Mutating a nanobody against a HigA family antidote protein

The target is a bacterial addiction module antidote protein of the HigA family.

Target sequence: MVKNGMRPVHPGEILLEEFMKASAPPINANTLAKALEVPANRITAIIKGQRGITGDTAVRLAAFFNTTAEFWMNLQNAYDLCLAQRALPEKIRKHIEEKRGLLVSA

Starting nanobody: EVQLVESGGGLVQPGRSLTLSCAASGFILEDYWAGWYRQAPGKQRELVAAIRSYATFYADSVKGRFTISRDNAKNSIYLQMNSLRPEDTALYYCAARDYGSDDNKRYWGQGTQVTVSS

The two are predicted to dock like this:
């Protein structure tokens, strides 16, 4: 069995595939942008993976799709952590771990 | 060989609870977009709940009554269904989508029937 998750998954892919395309009728970027009262290029950049979902976008998406805003921010957080973990050289991770101390109360 | 196997469906009275289970084999479910869909006779298959990492989604019709969860040790997801209503009657499918690889396929179980009737 091969472990899945070889590339980071941008929340824009989830927005496009599980919400926009899955709506009846499907919602394109221009239509969604109008509904959210944002410029169309914000939505196209998000679904292309060129722009992250911010708190402002998350609350607008939550209002439109009847999700929580936290749903979108959690997807963004998972993406950001995946990128950061993949980018951290093993040597640097080990150097950081060697400097651990105890956590105590004041 | 990739498989999703649902279980836990049945006939129950309104107001009661059921827990659906979906066990995955042939892949690691933890990294997938995974969830539960349902299809009533003559209706389109609709998303009920989904999970990726710790992000969860619920359809408006089930918010506050249904809870999705994932147990990575058992490679499984669950749907806890409380306060069941006749309109929850449907064939419930487990599904998972591989966004993390170039394959990007969606896999489906065979479904488990939930019938809510007095």
């Amino acid at each position: 069995m091969v472990k899945n998750g070889m590339r980071p998954v941008h929340p824009g892919e989830i927005l496009l595939e599980e919400f926009m395309k899955a709506s009846a009728p499907p919602i394109n970027a221009n239509t969604l942008a109008k509904a959210l009262e944002v410029p169309a290029n914000r939505i196209t950049a998000i679904i292309k993976g060129q722009r992250g979902i911010t708190g402002d976008t998350a609350v607008r998406l939550a209002a439109f799709f009847n999700t929580t805003a936290e749903f979108w921010m959690n997807l963004q957080n998972a993406y950001d952590l995946c990128l950061a973990q993949r980018a951290l050289p093993e040597k640097i991770r080990k150097h950081i771990e060697e400097k651990r101390g105890l956590l105590v109360s004041a | 060989e990739v498989q999703l196997v649902e279980s836990g469906g049945g006939l129950v009275q309104p107001g009661r609870s059921l827990t659906l289970s979906c066990a995955a084999s042939g892949f690691i479910l933890e990294d997938y977009w995974a969830g539960w869909y349902r299809q009533a006779p003559g209706k389109q298959r609709e998303l009920v709940a989904a999970i990726r990492s710790y992000a969860t989604f619920y359809a408006d019709s089930v918010k506050g009554r249904f809870t999705i969860s994932r147990d990575n040790a058992k490679n499984s997801i669950y749907l806890q269904m409380n306060s069941l209503r006749p309109e929850d009657t449907a064939l419930y499918y487990c599904a998972a989508r591989d966004y993390g690889s170039d394959d990007n396929k969606r896999y489906w179980g065979q479904g488990t029937q939930v019938t809510v009737s007095s």

The target's site combines helices bearing hydrophobic residues (Ile14, Phe19, Phe71, Leu75) and acidic ones (Glu13, Glu17, Glu18) with the N-terminal stretch and a loop at Asn66 and Thr67. Both chains are numbered sequentially, without an antibody scheme. All structures and outcomes here reflect a prediction model's view of the interface, not laboratory measurement.

Each round mutates the best design so far, and its mutations carry forward only if the variant takes that place.

Q: Consider Gly100Ala in CDR3, where the glycine grazes target Gly5, Met6, Arg7 and Val9. Does it raise, lower or preserve binding?

A: It raises predicted binding and is kept. Ala100 rests against target Gly5, although binder Ile28 loses contact with target Met1. The added methyl may improve local packing.

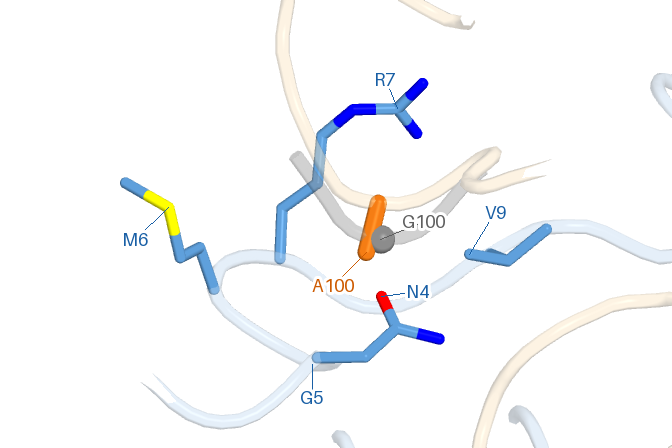
Gly100Ala beside target Asn4 to Arg7 and Val9, with the old side chain gray, the new one orange and target residues blue. Each close-up shows one of several predicted models, with close polar atoms joined by dashes; the discussion ignores those that don't recur across predictions.

Q: Binder Glu30 has no steady partner, while Ala55 in CDR2 sits against target Phe71, Asn74 and Leu75. Is Glu30Gln+Ala55Phe worse at binding than the best design so far?

A: Yes, it is predicted to be worse. The pose shifts and Phe55 retains only Leu75. Binder Tyr37 and Arg45 reach target Ala22, but hydrogen bonds to target Asn66 are lost. The ring is probably too bulky for the alanine's space.

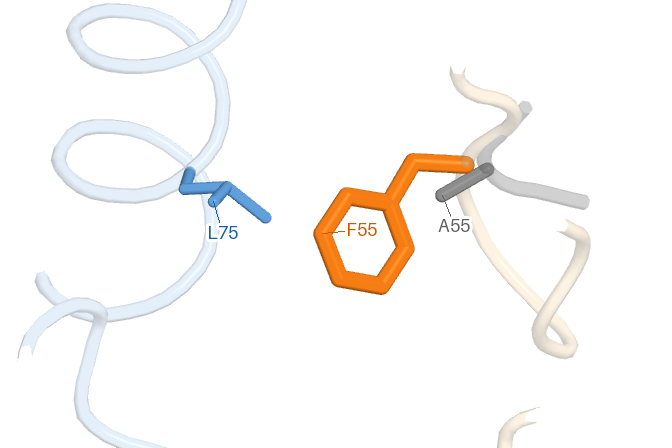
Ala55Phe near target Leu75, with the old binder laid onto the new pose.

Q: Trp33 in CDR1 lies against target Ile14, Glu18 and Phe71 and hydrogen bonds to Glu18, while Ala100 touches target Gly5. Should I welcome or worry about Trp33Phe+Ala100Gly?

A: Worry: binding is predicted to worsen greatly, and no reliable pose emerges. Glycine was tolerated in the starting design, so suspicion falls on phenylalanine, which is smaller than tryptophan and lacks its ring NH.

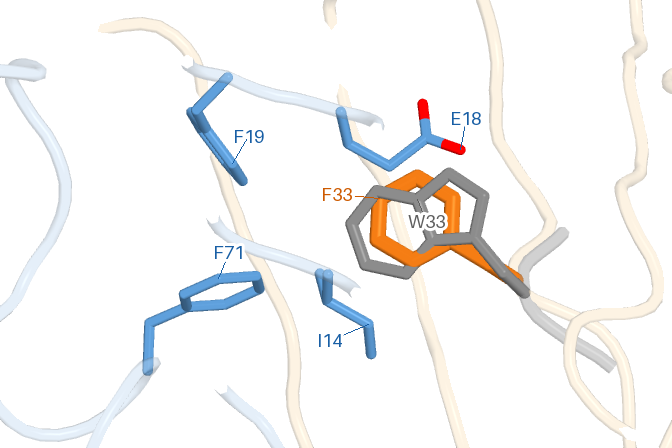
Trp33Phe with target Ile14, Glu18, Phe19 and Phe71.

Q: In CDR2, Arg52 leans on target Val9 and Leu75, and Ser53 brushes target Ala78. Does Arg52Val+Ser53Glu make a better binder?

A: No, a far worse one in the prediction, with its placement uncertain. Valine may lack arginine's reach, or glutamate may suit an acidic site poorly; the two effects cannot be separated.

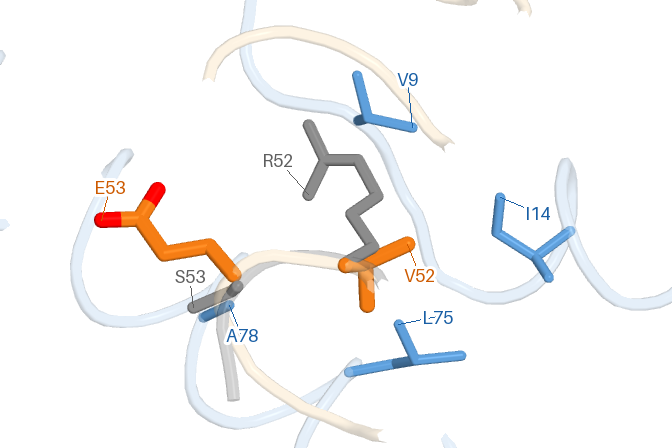
Arg52Val+Ser53Glu laid onto the earlier pose, with target Val9, Ile14, Leu75 and Ala78.

Q: Tyr99 in CDR3 contacts target Val9, Glu13, Ile14, Glu17 and Glu18, hydrogen bonding to Glu18 and, through its backbone, to Arg7. Binder Phe27 and Asp31 have no lasting contacts. Is Phe27Leu+Asp31Ser+Tyr99Asn a help, a hindrance or neither?

A: A large predicted hindrance, leaving no convincing pose. Losing the well-connected tyrosine ring is the likeliest cause, though it is not isolated here.

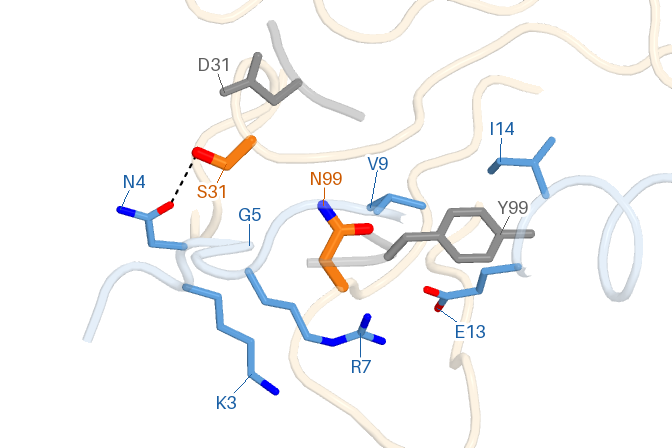
Tyr99Asn+Asp31Ser with target Lys3, Asn4, Gly5, Arg7, Val9, Glu13 and Ile14.

Q: Tyr99Leu alone replaces that same ring against target Val9, Ile14 and the glutamates. What is its effect on binding, in brief?

A: Strongly negative, as modelled, and the binder cannot be placed reliably. A hydrophobic side chain alone seems a poor substitute for a broad ring with a hydroxyl.

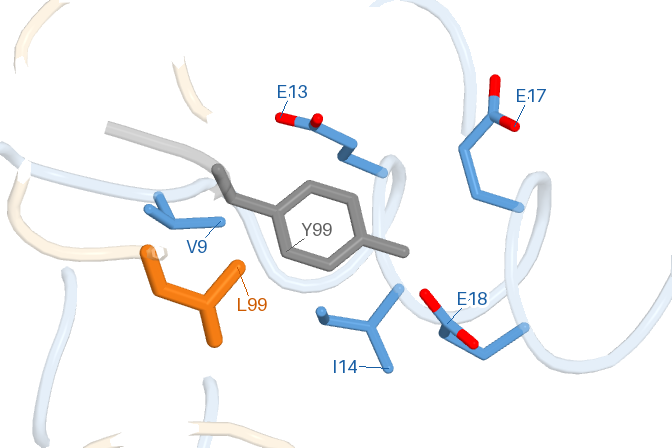
Tyr99Leu with target Val9, Glu13, Ile14, Glu17 and Glu18.

Q: Consider Thr56Ile+Arg97Lys. Thr56 in CDR2 skims target Phe71, and Arg97 in CDR3 forms salt bridges with target Glu17 and Glu18. Does binding rise, fall or hold?

A: Predicted binding rises, and both mutations are kept. Ile56 still only skims Phe71, Lys97 makes just faint contact with the glutamates, and the backbone of binder Tyr54 gains a hydrogen bond to target Asn74. CDR2 may settle more favorably, but the contacts do not fully explain a gain despite lost salt bridges.

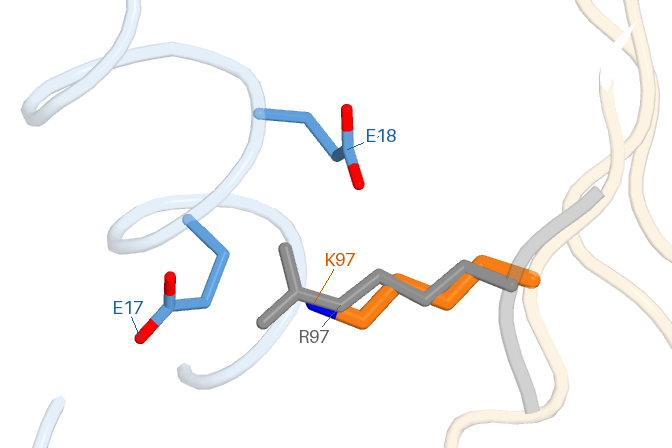
Arg97Lys with target Glu17 and Glu18.

Q: Trp33Gln replaces the indole that meets target Ile14, Glu18 and Phe71. Is this variant worse than the best design so far?

A: Yes, far worse by prediction, with no dependable pose. Glutamine can donate a hydrogen bond but presumably cannot cover the same hydrophobic surface.

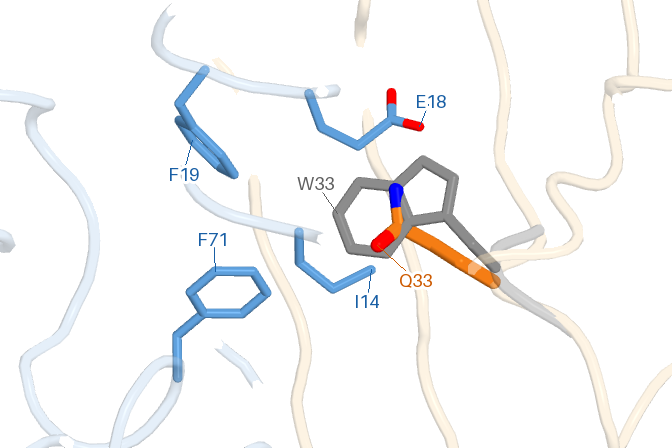
Trp33Gln laid onto the earlier pose, with target Ile14, Glu18, Phe19 and Phe71.

Q: Trp33Phe+Ala100Arg changes that indole and the alanine resting on target Gly5. Should I be hopeful or concerned?

A: Concerned: binding is expected to fall sharply, and the pose is unresolved. The smaller ring probably weakens packing, and arginine may also crowd the target's N-terminal stretch.

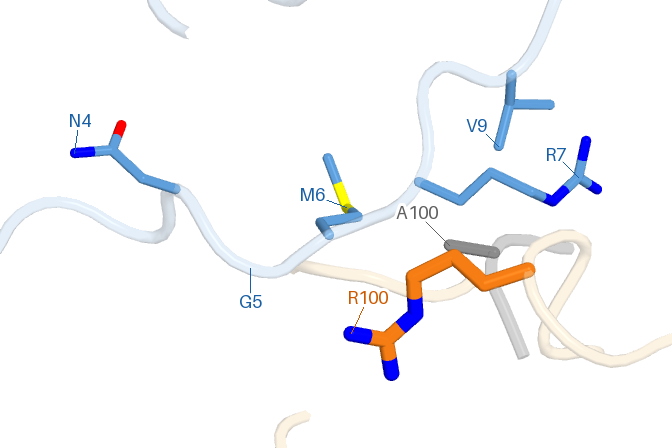
Ala100Arg with target Asn4 to Arg7 and Val9.

Q: With Trp33 spanning target Ile14, Glu18 and Phe71, and Ser53 just reaching target Ala78, does Trp33Tyr+Ser53Ala make a better binder?

A: No, it is modelled as a worse one. Tyr33 keeps its packing against Ile14 and Glu18 but loses Phe71 and the Glu18 hydrogen bond. Ala53 brushes Ala78 as serine did, so the ring change is the likelier cause.

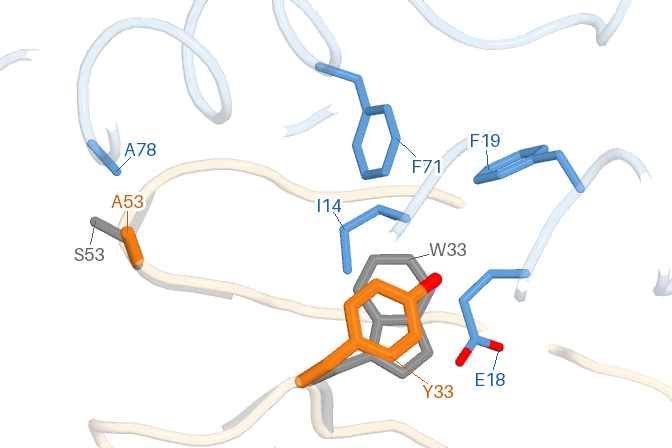
Trp33Tyr+Ser53Ala with target Ile14, Glu18, Phe19, Phe71 and Ala78.

Q: Ala55 nestles against target Phe71, Asn74 and Leu75, Tyr99 hydrogen bonds to target Glu18, and binder Ser101 has no regular partner. What is the verdict on Ala55Val+Tyr99Phe+Ser101Asp: help, hindrance or neither?

A: A severe computed hindrance, without a trustworthy pose. Crowding at position 55, the missing hydroxyl and extra negative charge could each contribute.

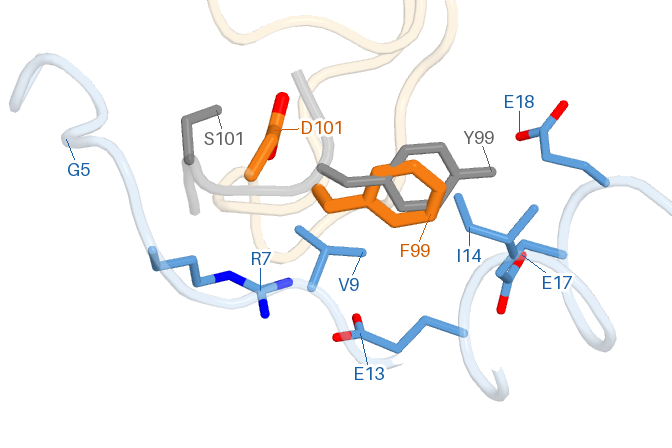
Tyr99Phe+Ser101Asp with target Gly5, Arg7, Val9, Glu13, Ile14, Glu17 and Glu18.

Q: Phe57 in CDR2 covers target Phe19, Thr67 and Phe71, Trp33 shares Phe71, and Ala100 meets target Gly5. What is the effect of Trp33Phe+Phe57Tyr+Ala100Gly?

A: Negative, in the prediction. Tyr57 keeps the same partners, and Gly100 lightly touches the target's N-terminal stretch. Phe33 holds target Ile14 and Glu18 but loses Phe71 and the hydrogen bond, which plausibly explains the decline.

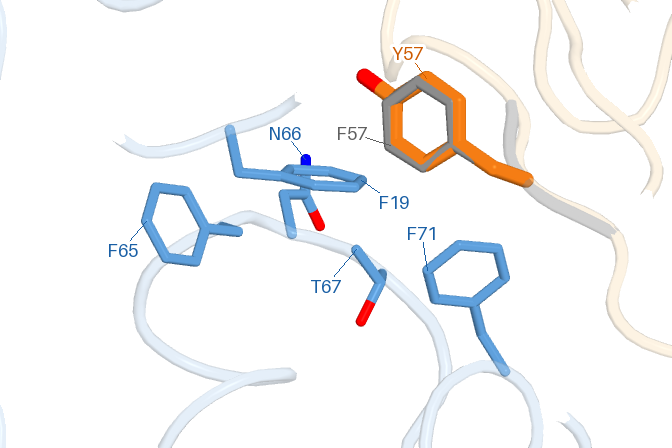
Phe57Tyr with target Phe19, Phe65, Asn66, Thr67 and Phe71.

Q: Consider Tyr54Arg+Tyr99Leu+Ala100Gly. The Tyr54 backbone bonds to target Asn74, Tyr99 lies across target Val9, Ile14 and the glutamates, and Ala100 touches target Gly5. Is binding raised, lowered or preserved?

A: Greatly lowered, by prediction. Arg54 and Leu99 keep their backbone bonds, and binder Lys97 gains a salt bridge to target Glu18. Leu99 retains Val9 and Ile14 but loses the glutamates, probably the main cost, given how Tyr99Leu fares alone.

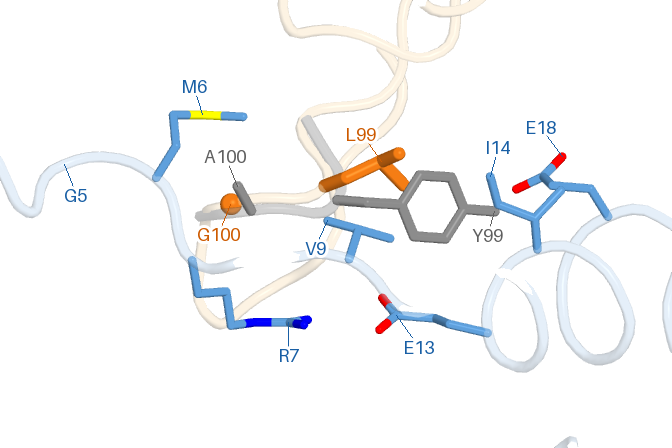
Tyr99Leu+Ala100Gly with target Gly5 to Arg7, Val9, Glu13, Ile14 and Glu18.

Q: Phe27 in CDR1 has no stable contact, and Tyr54 holds target Asn74 through its backbone. Is Phe27Val+Tyr54Arg worse than the best design so far?

A: No, it is predicted to be better, and both mutations carry forward. Val27 finds no steady partner, while Arg54 keeps the backbone bond and now also presses against Asn74. That added packing may account for the gain.

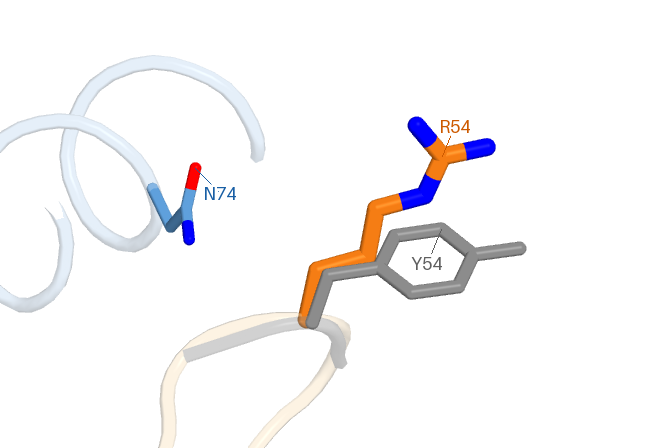
Tyr54Arg with target Asn74.

Q: Val27 and Tyr32 in CDR1 currently lack steady contacts, and Ala100 rests on target Gly5. Should I welcome or worry about Val27Phe+Tyr32Leu+Ala100Gly?

A: Welcome it: modelled binding improves, and all three are kept. Phe27 grazes target Val2, Lys3 and Asn4, and Leu32 grazes Asn4. Backbone-to-backbone hydrogen bonds now join Gly100 to target Met6 and Arg7, and binder Gly26 to target Lys3. Binder Ile28 gains packing on target Val2 and a backbone bond to Asn4. Since alanine earlier outranked glycine, the benefit probably depends on the surrounding residues.

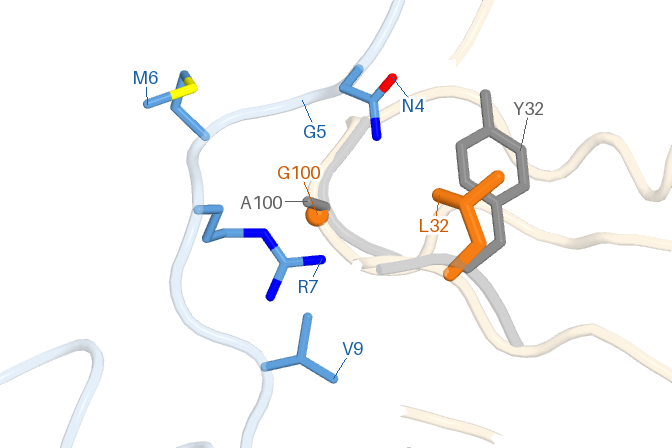
Ala100Gly+Tyr32Leu with target Asn4 to Arg7 and Val9.

Q: Trp33 and Tyr99 both cover target Ile14 and hydrogen bond to target Glu18. Does Trp33Met+Tyr99Lys make a better binder?

A: No, a far worse one as computed, with no settled pose. Flexible chains apparently cannot replace these rings, even when lysine's charge complements the site.

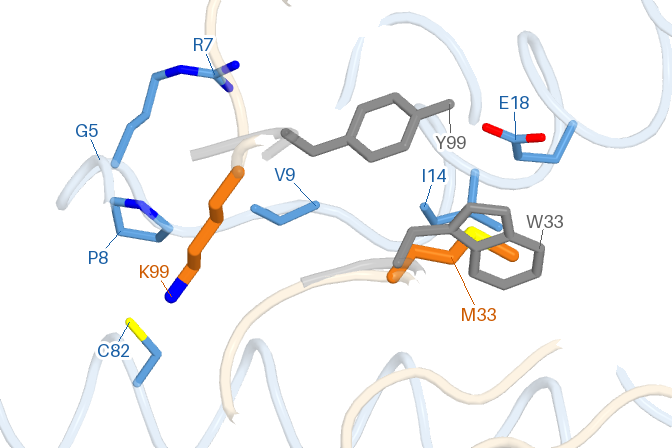
Tyr99Lys+Trp33Met laid onto the earlier pose, with target Gly5, Arg7, Pro8, Val9, Ile14, Glu18 and Cys82.

Q: Ile28 in CDR1 touches target Val2 and Asn4, with a backbone bond to the latter, and Arg106 in CDR3 forms a salt bridge with target Glu18. What is the effect of Ile28Pro+Arg106Tyr?

A: Negative, as predicted. Pro28 makes no steady contact, binder Gly26 releases target Lys3, and binder Asp98 releases target Asn4 and Gly5. Tyr106 touches and hydrogen bonds to Glu18, but without a charge. Proline's missing backbone NH and the lost salt bridge may both matter.

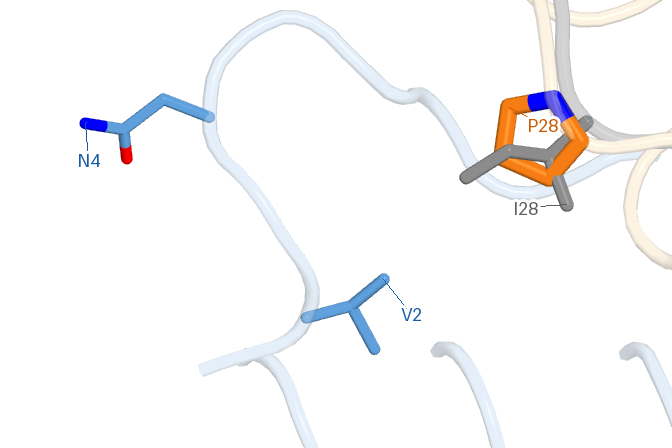
Ile28Pro with target Val2 and Asn4.

The best design overall comes from the Val27Phe+Tyr32Leu+Ala100Gly round. It differs from the start by Tyr32Leu+Tyr54Arg+Thr56Ile+Arg97Lys, ranks far higher in predicted binding and has a confidently modelled interface.

Final sequence: EVQLVESGGGLVQPGRSLTLSCAASGFILEDLWAGWYRQAPGKQRELVAAIRSRAIFYADSVKGRFTISRDNAKNSIYLQMNSLRPEDTALYYCAAKDYGSDDNKRYWGQGTQVTVSS

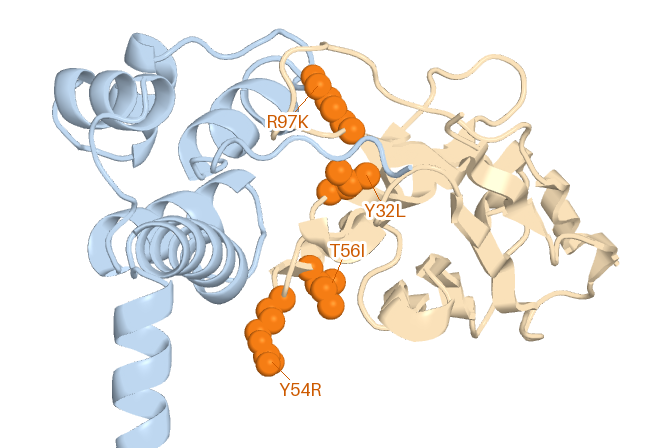
The final complex, with the target pale blue, the binder pale orange and side chains that differ from the start as orange spheres.

Against this target, the predictions favor tryptophan at binder position 33 and tyrosine at 99, rings that cover target Ile14 while hydrogen bonding to Glu18. In CDR2 they favor a small Ala55, a long Arg52 and an aromatic Phe57 around target Phe71 and Leu75, with Arg54 against target Asn74. Binder Gly26, Ile28 and Gly100 hold the target's N-terminal stretch through backbone bonds, although glycine's merit at 100 appears to depend on context. Polar support comes from binder Arg106 with target Glu18, binder Asp102 with target Arg7, and framework Asp60 and Lys63 with target Asn66.

The predictions argue most clearly against replacing Trp33 or Tyr99. On the weaker evidence of combined mutations, they also discourage bulk at 55, a short side chain at 52, added acids at 53 or 101, proline at 28 and loss of the positive charge at 106.